The target is a ribosomal protein S18 acetylase RimI-like enzyme from an unclassified Janthinobacterium.

Target sequence: MFLPDNLDSLHTYAAKLGSHALRCEAWVAQKLVGLIAIYCNDHGTRTAFISNVSVLPDWYNRGIATQLLARAIEEARLAGMHEIRLEVDQDNASAIGLYCKAGFGKVSGTAQSIFMQRCIRI

Starting nanobody, numbered sequentially along the chain: QVQLVESGGGLVQAGGSLRLSCTASGRTLDDYRMAWFRQAPGKEREFLATVRWSGGSTYYMDSVKGRFTISRDKGKNTVYLQMDSLKPEDTAVYYCTANDVTDALGEYWGQGTQVTVSS

The two are predicted to dock like this:
């Protein structure tokens, strides 16, 4: 794992103590610059859901979202999930490209947004 | 900032129904995803359902699919959770959330509303 100012780990947000949510966070010095929130609480379907993927605009195009996504996928695997779903706006070509490169494919959608999914190799 | 206020909780018998409301203020919601979570005493918080404000698309966890319905009313700036066929296992504090889908670490939570399902 890499962050620009020699930070060498992602920190799991404490909300895990009160929910099945897992927050993968990217920090530069004392500033939170990126976040993925993923929920792994559906043990019946073993499908995780990514509810938020965000990076501060000043930190775009530095690989932060890619690294956070890789970490979130691994955390879902460790939690016993077999697949991950997310929703992304149709006009967010950058995010769609990121998800495609990470192995997500479209499974449904509307004119405004699509749902994408990938399997998790056990 | 987005402020979220949940209402509609209460005591209901198993098999009954409740409708929760969550009214948002402070910002337009066009770039937001709204969601419902719950947390039972001594258990981890559980994601239930989400609706994308602008397009209205929804996603449900399997444990509530078919029993719970999330919807929104743009005119009232309100998101709803219709809960049918309630079970004692649905007893929890229910939370409304709003997450900015475009950028920033804009995640907002309401204070929660208690739902108690008696057997």
């Amino acid at each position: 794992m890499f962050l620009p100012d020699n930070l060498d780990s992602l920190h799991t947000y404490a909300a895990k103590l009160g929910s099945h949510a897992l927050r993968c966070e990217a920090w530069v010095a004392q500033k939170l610059v990126g976040l993925i929130a993923i929920y792994c609480n559906d043990h019946g379907t073993r499908t995780a859901f990514i509810s938020n993927v965000s990076v501060l605009p000043d930190w775009y195009n530095r690989g932060i979202a890619t690294q956070l996504l890789a970490r979130a996928i691994e955390e879902a695997r460790l939690a016993g999930m077999h697949e991950i779903r997310l929703e992304v706006d149709q006009d967010n070509a950058s995010a769609i490209g990121l998800y495609c490169k990470a192995g997500f494919g479209k499974v449904s959608g509307t004119a405004q947004s699509i749902f994408m999914q990938r399997c998790i190799r056990i | 900032q987005v402020q979220l206020v949940e209402s509609g909780g209460g005591l209901v018998q198993a098999g009954g129904s409740l409708r929760l409301s969550c009214t948002a203020s402070g910002r337009t919601l066009d770039d937001y995803r709204m969601a419902w979570f719950r947390q039972a005493p001594g258990k981890e918080r559980e994601f239930l359902a989400t609706v994308r404000w602008s397009g209205g698309s929804t996603y449900y966890m399997d444990s509530v699919k078919g029993r719970f319905t999330i919807s929104r009313d743009k005119g009232k700036n309100t998101v709803y959770l219709q809960m049918d066929s309630l079970k004692p296992e649905d007893t929890a504090v229910y939370y409304c959330t709003a997450n900015d889908v475009t950028d920033a670490l804009g995640e907002y939570w309401g204070q929660g509303t208690q739902v108690t399902v008696s057997s």

Every structure and outcome here is computed, with effects on binding inferred from models of the complex rather than measured.

What does R33N+D100Y+T102Y+A104T do to the starting design? The binder's R33, in CDR1, forms a salt bridge with target E87. In CDR3, D100 grazes target N52, T102 has no steady partner, and A104 hydrogen-bonds through its backbone to target S54. The variant ranks far lower, with no reliable binding pose. Losing the charge pair or crowding CDR3 could each be responsible, and the starting nanobody remains the working design.

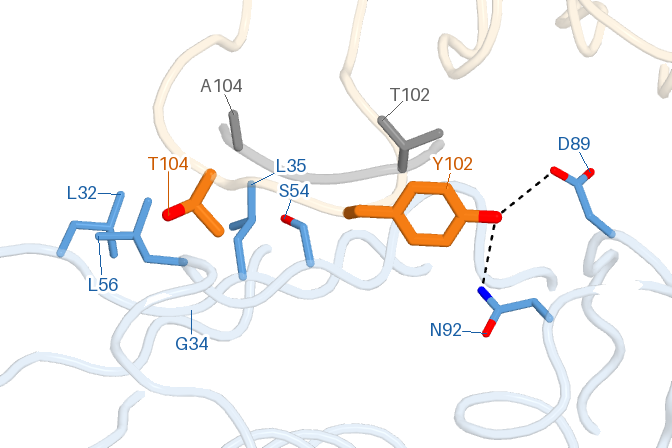
A104T and T102Y near target L32, S54, L56 and D89, with old side chains gray, new ones orange and target residues blue. Here and below, any dashes link polar atoms that lie close in one sampled model; the text goes by what most predictions agree on, which may be fewer bonds.

How does Y59K+E107Y fare? Y59, in CDR2, rests against target F49, R85 and F115, while E107, in CDR3, pairs with target R23. This is a much poorer predicted binder, and the model cannot place it convincingly. Lysine may suit that patch badly, since it offers no ring and brings a positive charge near R85.

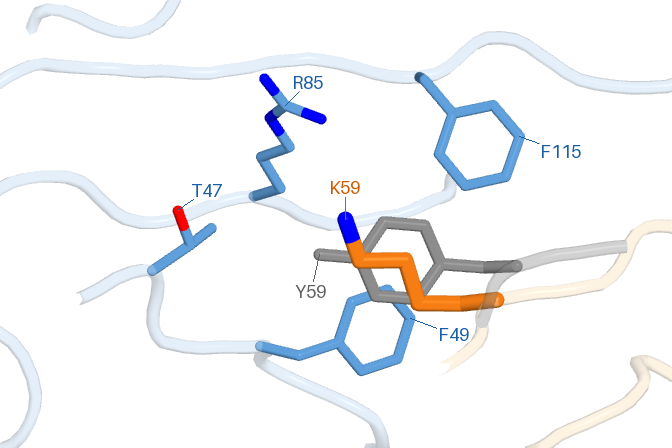
Y59K with target T47, F49, R85 and F115.

What about S57Q+Y59M+T102E+A104H? Alongside the three positions already described, this round changes CDR2's S57, which hydrogen-bonds to target E87 and S113. The edits are computed to be strongly unfavorable. No dependable pose emerges, perhaps because the ring at 59 is gone again or because histidine is too bulky at 104.

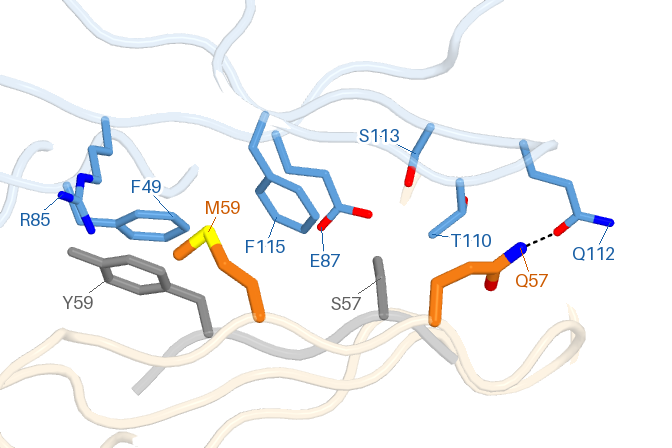
S57Q and Y59M with target F49, R85, E87, S113 and F115.

Where does R52S+D103E+A104T+L105S lead? The binder's R52, in CDR2, forms a salt bridge with target D89. In CDR3, D103 brushes target S54 and L56, A104 bonds to S54, and L105 leans on target L32. Affinity is expected to fall sharply, and the pose becomes uncertain. Two serines replace a charge pair and a hydrophobic contact, either of which could matter.

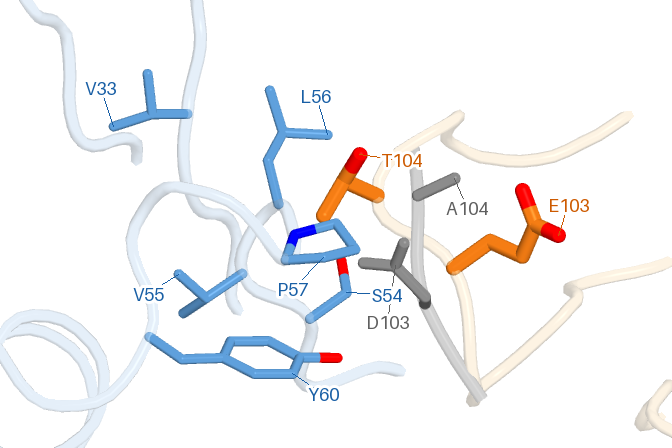
A104T and D103E laid onto the working design's pose, near target S54, L56, P57 and Y60.

What follows from T58V+Y59S+L105I+E107W? T58, in CDR2, only skims target F115, whereas Y59, L105 and E107 hold the contacts at target F49, L32 and R23. The result ranks far lower and has no trustworthy pose. Serine probably leaves the F49 patch uncovered, though the four edits cannot be separated. The working design is still unedited.

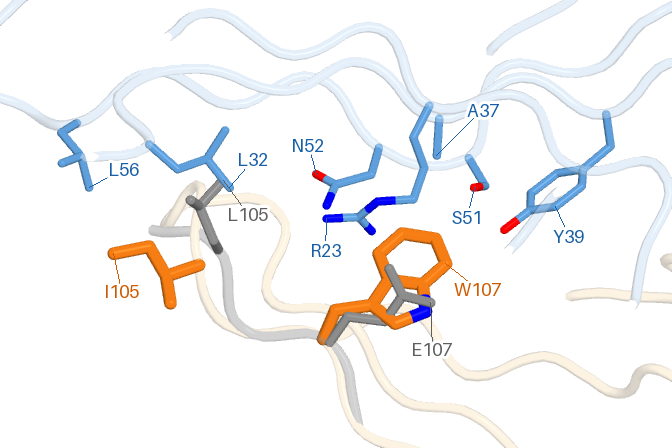
E107W and L105I laid onto the working design's pose, near target R23, L32, A37 and Y39.

Does V101F+D103N change anything? V101, in CDR3, has no consistent target contact, and D103 sits lightly against target S54 and L56. Predicted binding is about the same, so neither edit is kept. F101 merely skims target N52, V53, S54 and D89, and N103 keeps its predecessor's faint contacts. Binder R52 adds a salt bridge to target E87, with no evident net benefit.

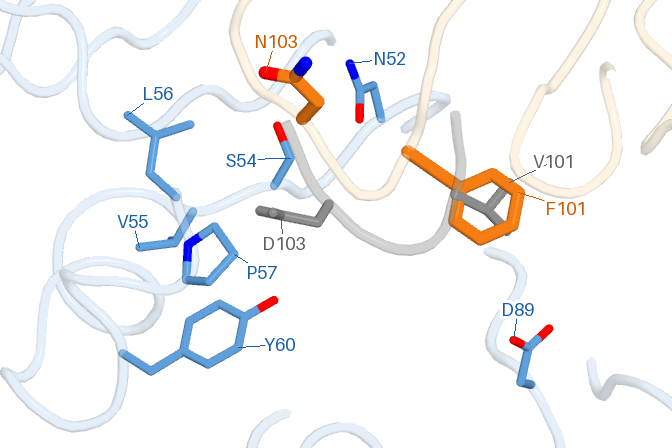
V101F and D103N with target N52, S54, L56 and D89.

And D103N+A104G? These neighbors both lie beside target S54, with A104 supplying the backbone hydrogen bond. The pair is expected to enhance affinity greatly and gives the new working design. G104 keeps the bond, and N103 now brushes target P57 and Y60. Binder S57, V101 and L105 gain packing on target F115, N52 and V33, respectively. Glycine may let the loop settle closer to the target's strand. D103N did little in the previous round, which hints at A104G, but the glycine is never tested alone.

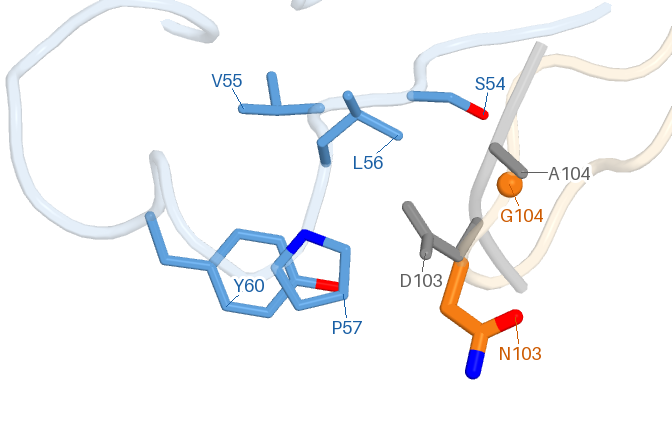
A104G and D103N with target S54, L56, P57 and Y60.

What does Y59W+D100E make of this working design? Y59 still covers target F49, R85 and F115, and D100 now has a backbone hydrogen bond to target N52. The ranking is essentially unchanged, and the edits are set aside. W59 covers the same three residues, suggesting that the patch accepts a larger ring. E100 adds a backbone bond to target S54, but framework F47 loses contact with target F49, so gains and losses may cancel.

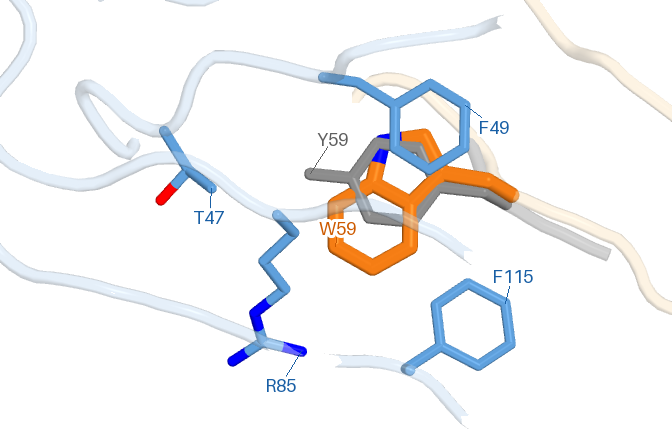
Y59W with target T47, F49, R85 and F115.

How does G55N+Y59W+V101F+E107Y compare? G55, in CDR2, barely reaches target Q112. Y59 lies on the F49 patch, V101 packs against target N52, and E107 pairs with target R23. This is a better predicted binder, and all four edits carry forward. N55 hydrogen-bonds to target E87 and S113, W59 trades target F115 for T47, and F101 meets target S51. Y107 gives up the salt bridge to pack on target L17 and hydrogen-bond to Y39. The new polar bonds plausibly help, although credit is shared. E107Y also appeared in the second round, which makes Y59K the likelier problem there.

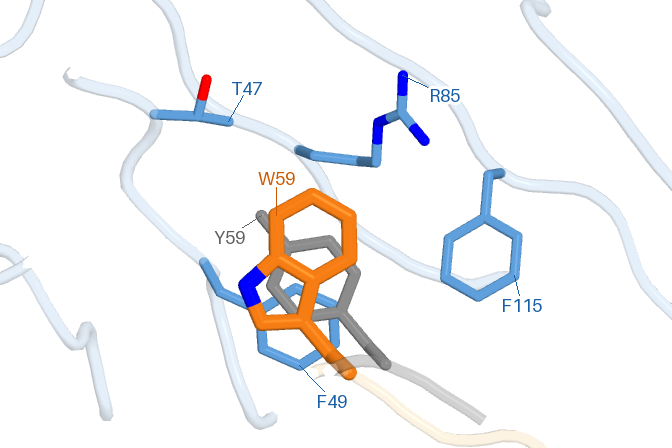
Y59W beside target T47, F49, R85 and F115.

What happens with N55D+L105A? N55 bonds to target E87 and S113, and L105 now nestles among target L32, G34, L35, S54 and L56. The variant is expected to be a far weaker binder and is dropped. It has no credible pose. Aspartate would put a negative charge beside E87, and alanine would leave much of the leucine's site empty.

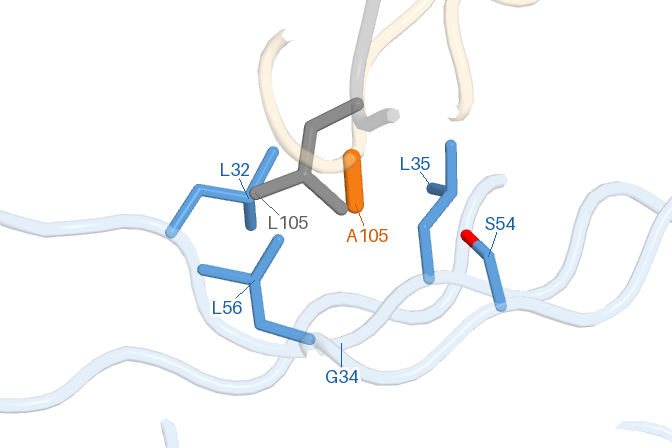
L105A with target L32, G34, L35, S54 and L56.

How about G104S+L105I? G104 holds the backbone bond to target S54, next to L105 in its largely hydrophobic site. The pair ranks lower and is not kept. I105 touches the same residues as leucine, but S104 loses the bond and only grazes target L56. Binder R33 also lets go of target S51. This suggests little room at 104, though isoleucine's branching could contribute.

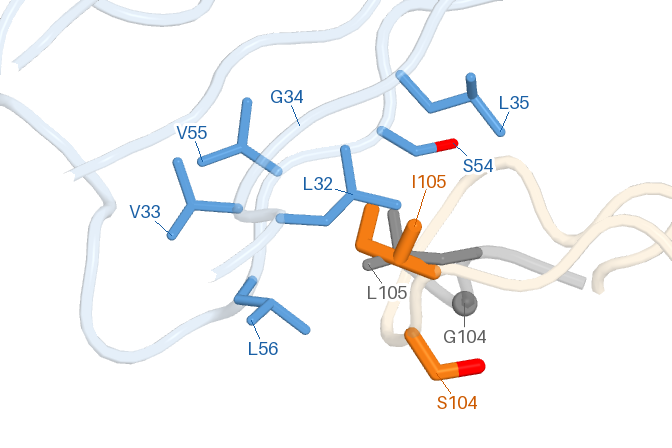
L105I and G104S with target L32, G34, S54 and L56.

What is the effect of W59Y+F101V+G106A+Y107L? W59 lies on target T47, F49 and R85, F101 meets target S51, and Y107 engages target L17 and Y39. G106, in CDR3, has no steady partner. The set is expected to reduce affinity substantially, so the working design stands. Y59 recovers its original contacts and A106 finds none, while V101 and L107 only skim the target. Leucine cannot make tyrosine's hydrogen bond to Y39, and the two smaller side chains probably loosen CDR3's grip.

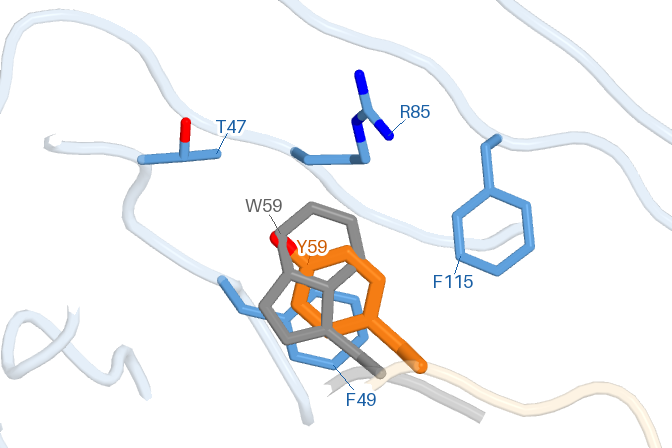
W59Y with target T47, F49, R85 and F115.

Where does T50Y+T102N land? T50, in CDR2, packs against target F49, and T102 now bonds through its backbone to target S54. It is a much poorer predicted binder, without a well-defined pose, and is discarded. Tyrosine may be too large for the space beside F49, or asparagine may disturb the loop.

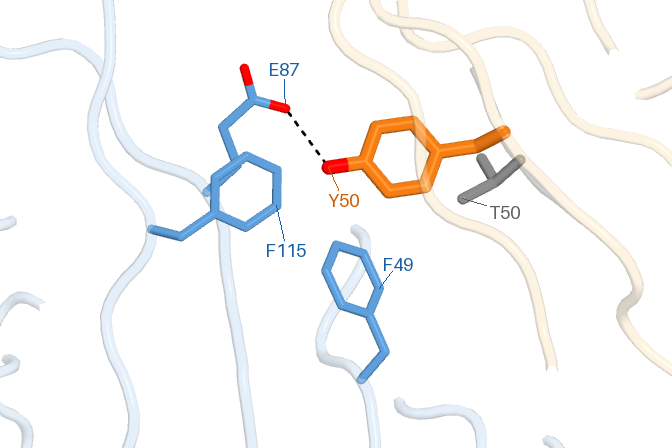
T50Y with target F49, E87 and F115.

What comes of T58L+D100E? T58 grazes target F115, and D100 bonds through its backbone to target N52. The pair is computed to be favorable and joins the working design. Both new residues keep the old contacts, while binder F101 gains a backbone bond to target S54 and L105 loses touch with target L35. A small shift in CDR3 may help, but the contacts do not clearly explain the gain.

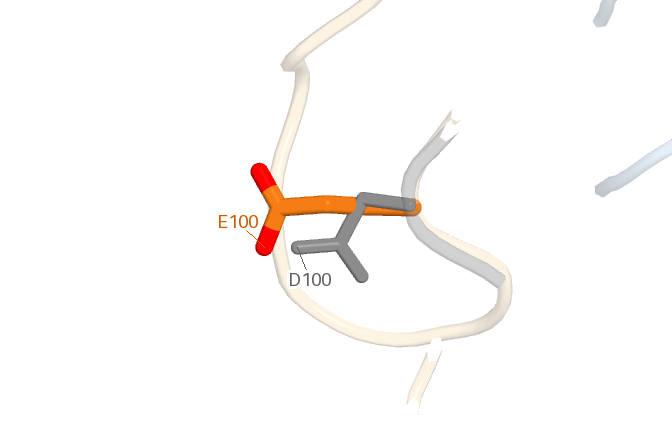
D100E, with no target residue close enough to be drawn.

How does W59F+G104R turn out? W59 spans target T47, F49 and R85, and G104 bonds to target S54. The variant ranks far lower and is left behind. F59 reaches only F49, while R104 loses the backbone bond and just brushes target S54 and L56. Reduced coverage at 59 and crowding at 104 are both plausible causes.

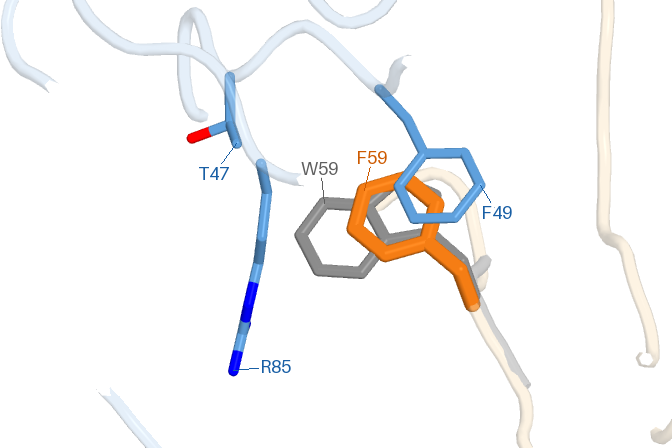
W59F with target T47, F49 and R85.

The best design overall carries G55N+T58L+Y59W+D100E+V101F+D103N+A104G+E107Y. It ranks far higher than the start, and its interface is predicted with confidence.

Final sequence: QVQLVESGGGLVQAGGSLRLSCTASGRTLDDYRMAWFRQAPGKEREFLATVRWSNGSLWYMDSVKGRFTISRDKGKNTVYLQMDSLKPEDTAVYYCTANEFTNGLGYYWGQGTQVTVSS

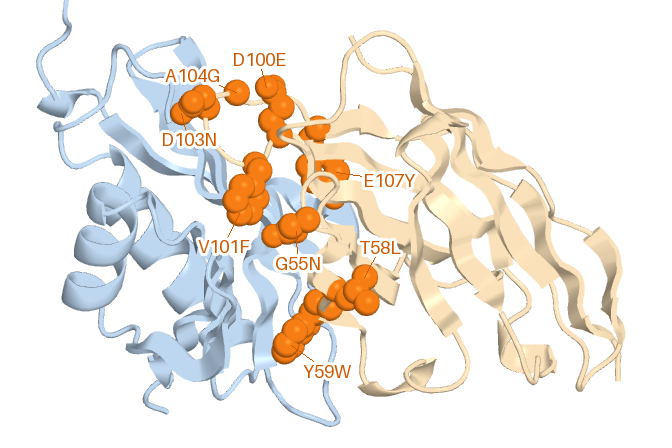
The final complex, with the target pale blue, the binder pale orange and side chains that differ from the start as orange spheres.

For this target, the predictions favor a CDR3 whose backbone hydrogen-bonds to target N52 and S54. That goes with glycine at binder position 104, leucine at 105 against target L32 and L56, and tyrosine at 107 reaching target L17 and Y39. They also favor tryptophan or tyrosine at binder 59 over target F49 and R85. Around acidic target E87 and D89, they favor binder R33 and R52, supported by neutral hydrogen-bonding N55 and S57. The framework contributes too, with binder F37 and F47 on target Y39 and E44 paired with target K16, though these were never edited.

The predictions argue against anything larger than alanine at binder 104, a non-aromatic residue at 59, a small one at 105, bulk at 50 and a negative charge at 55. Every round changed several residues, so these preferences are inferred from combinations.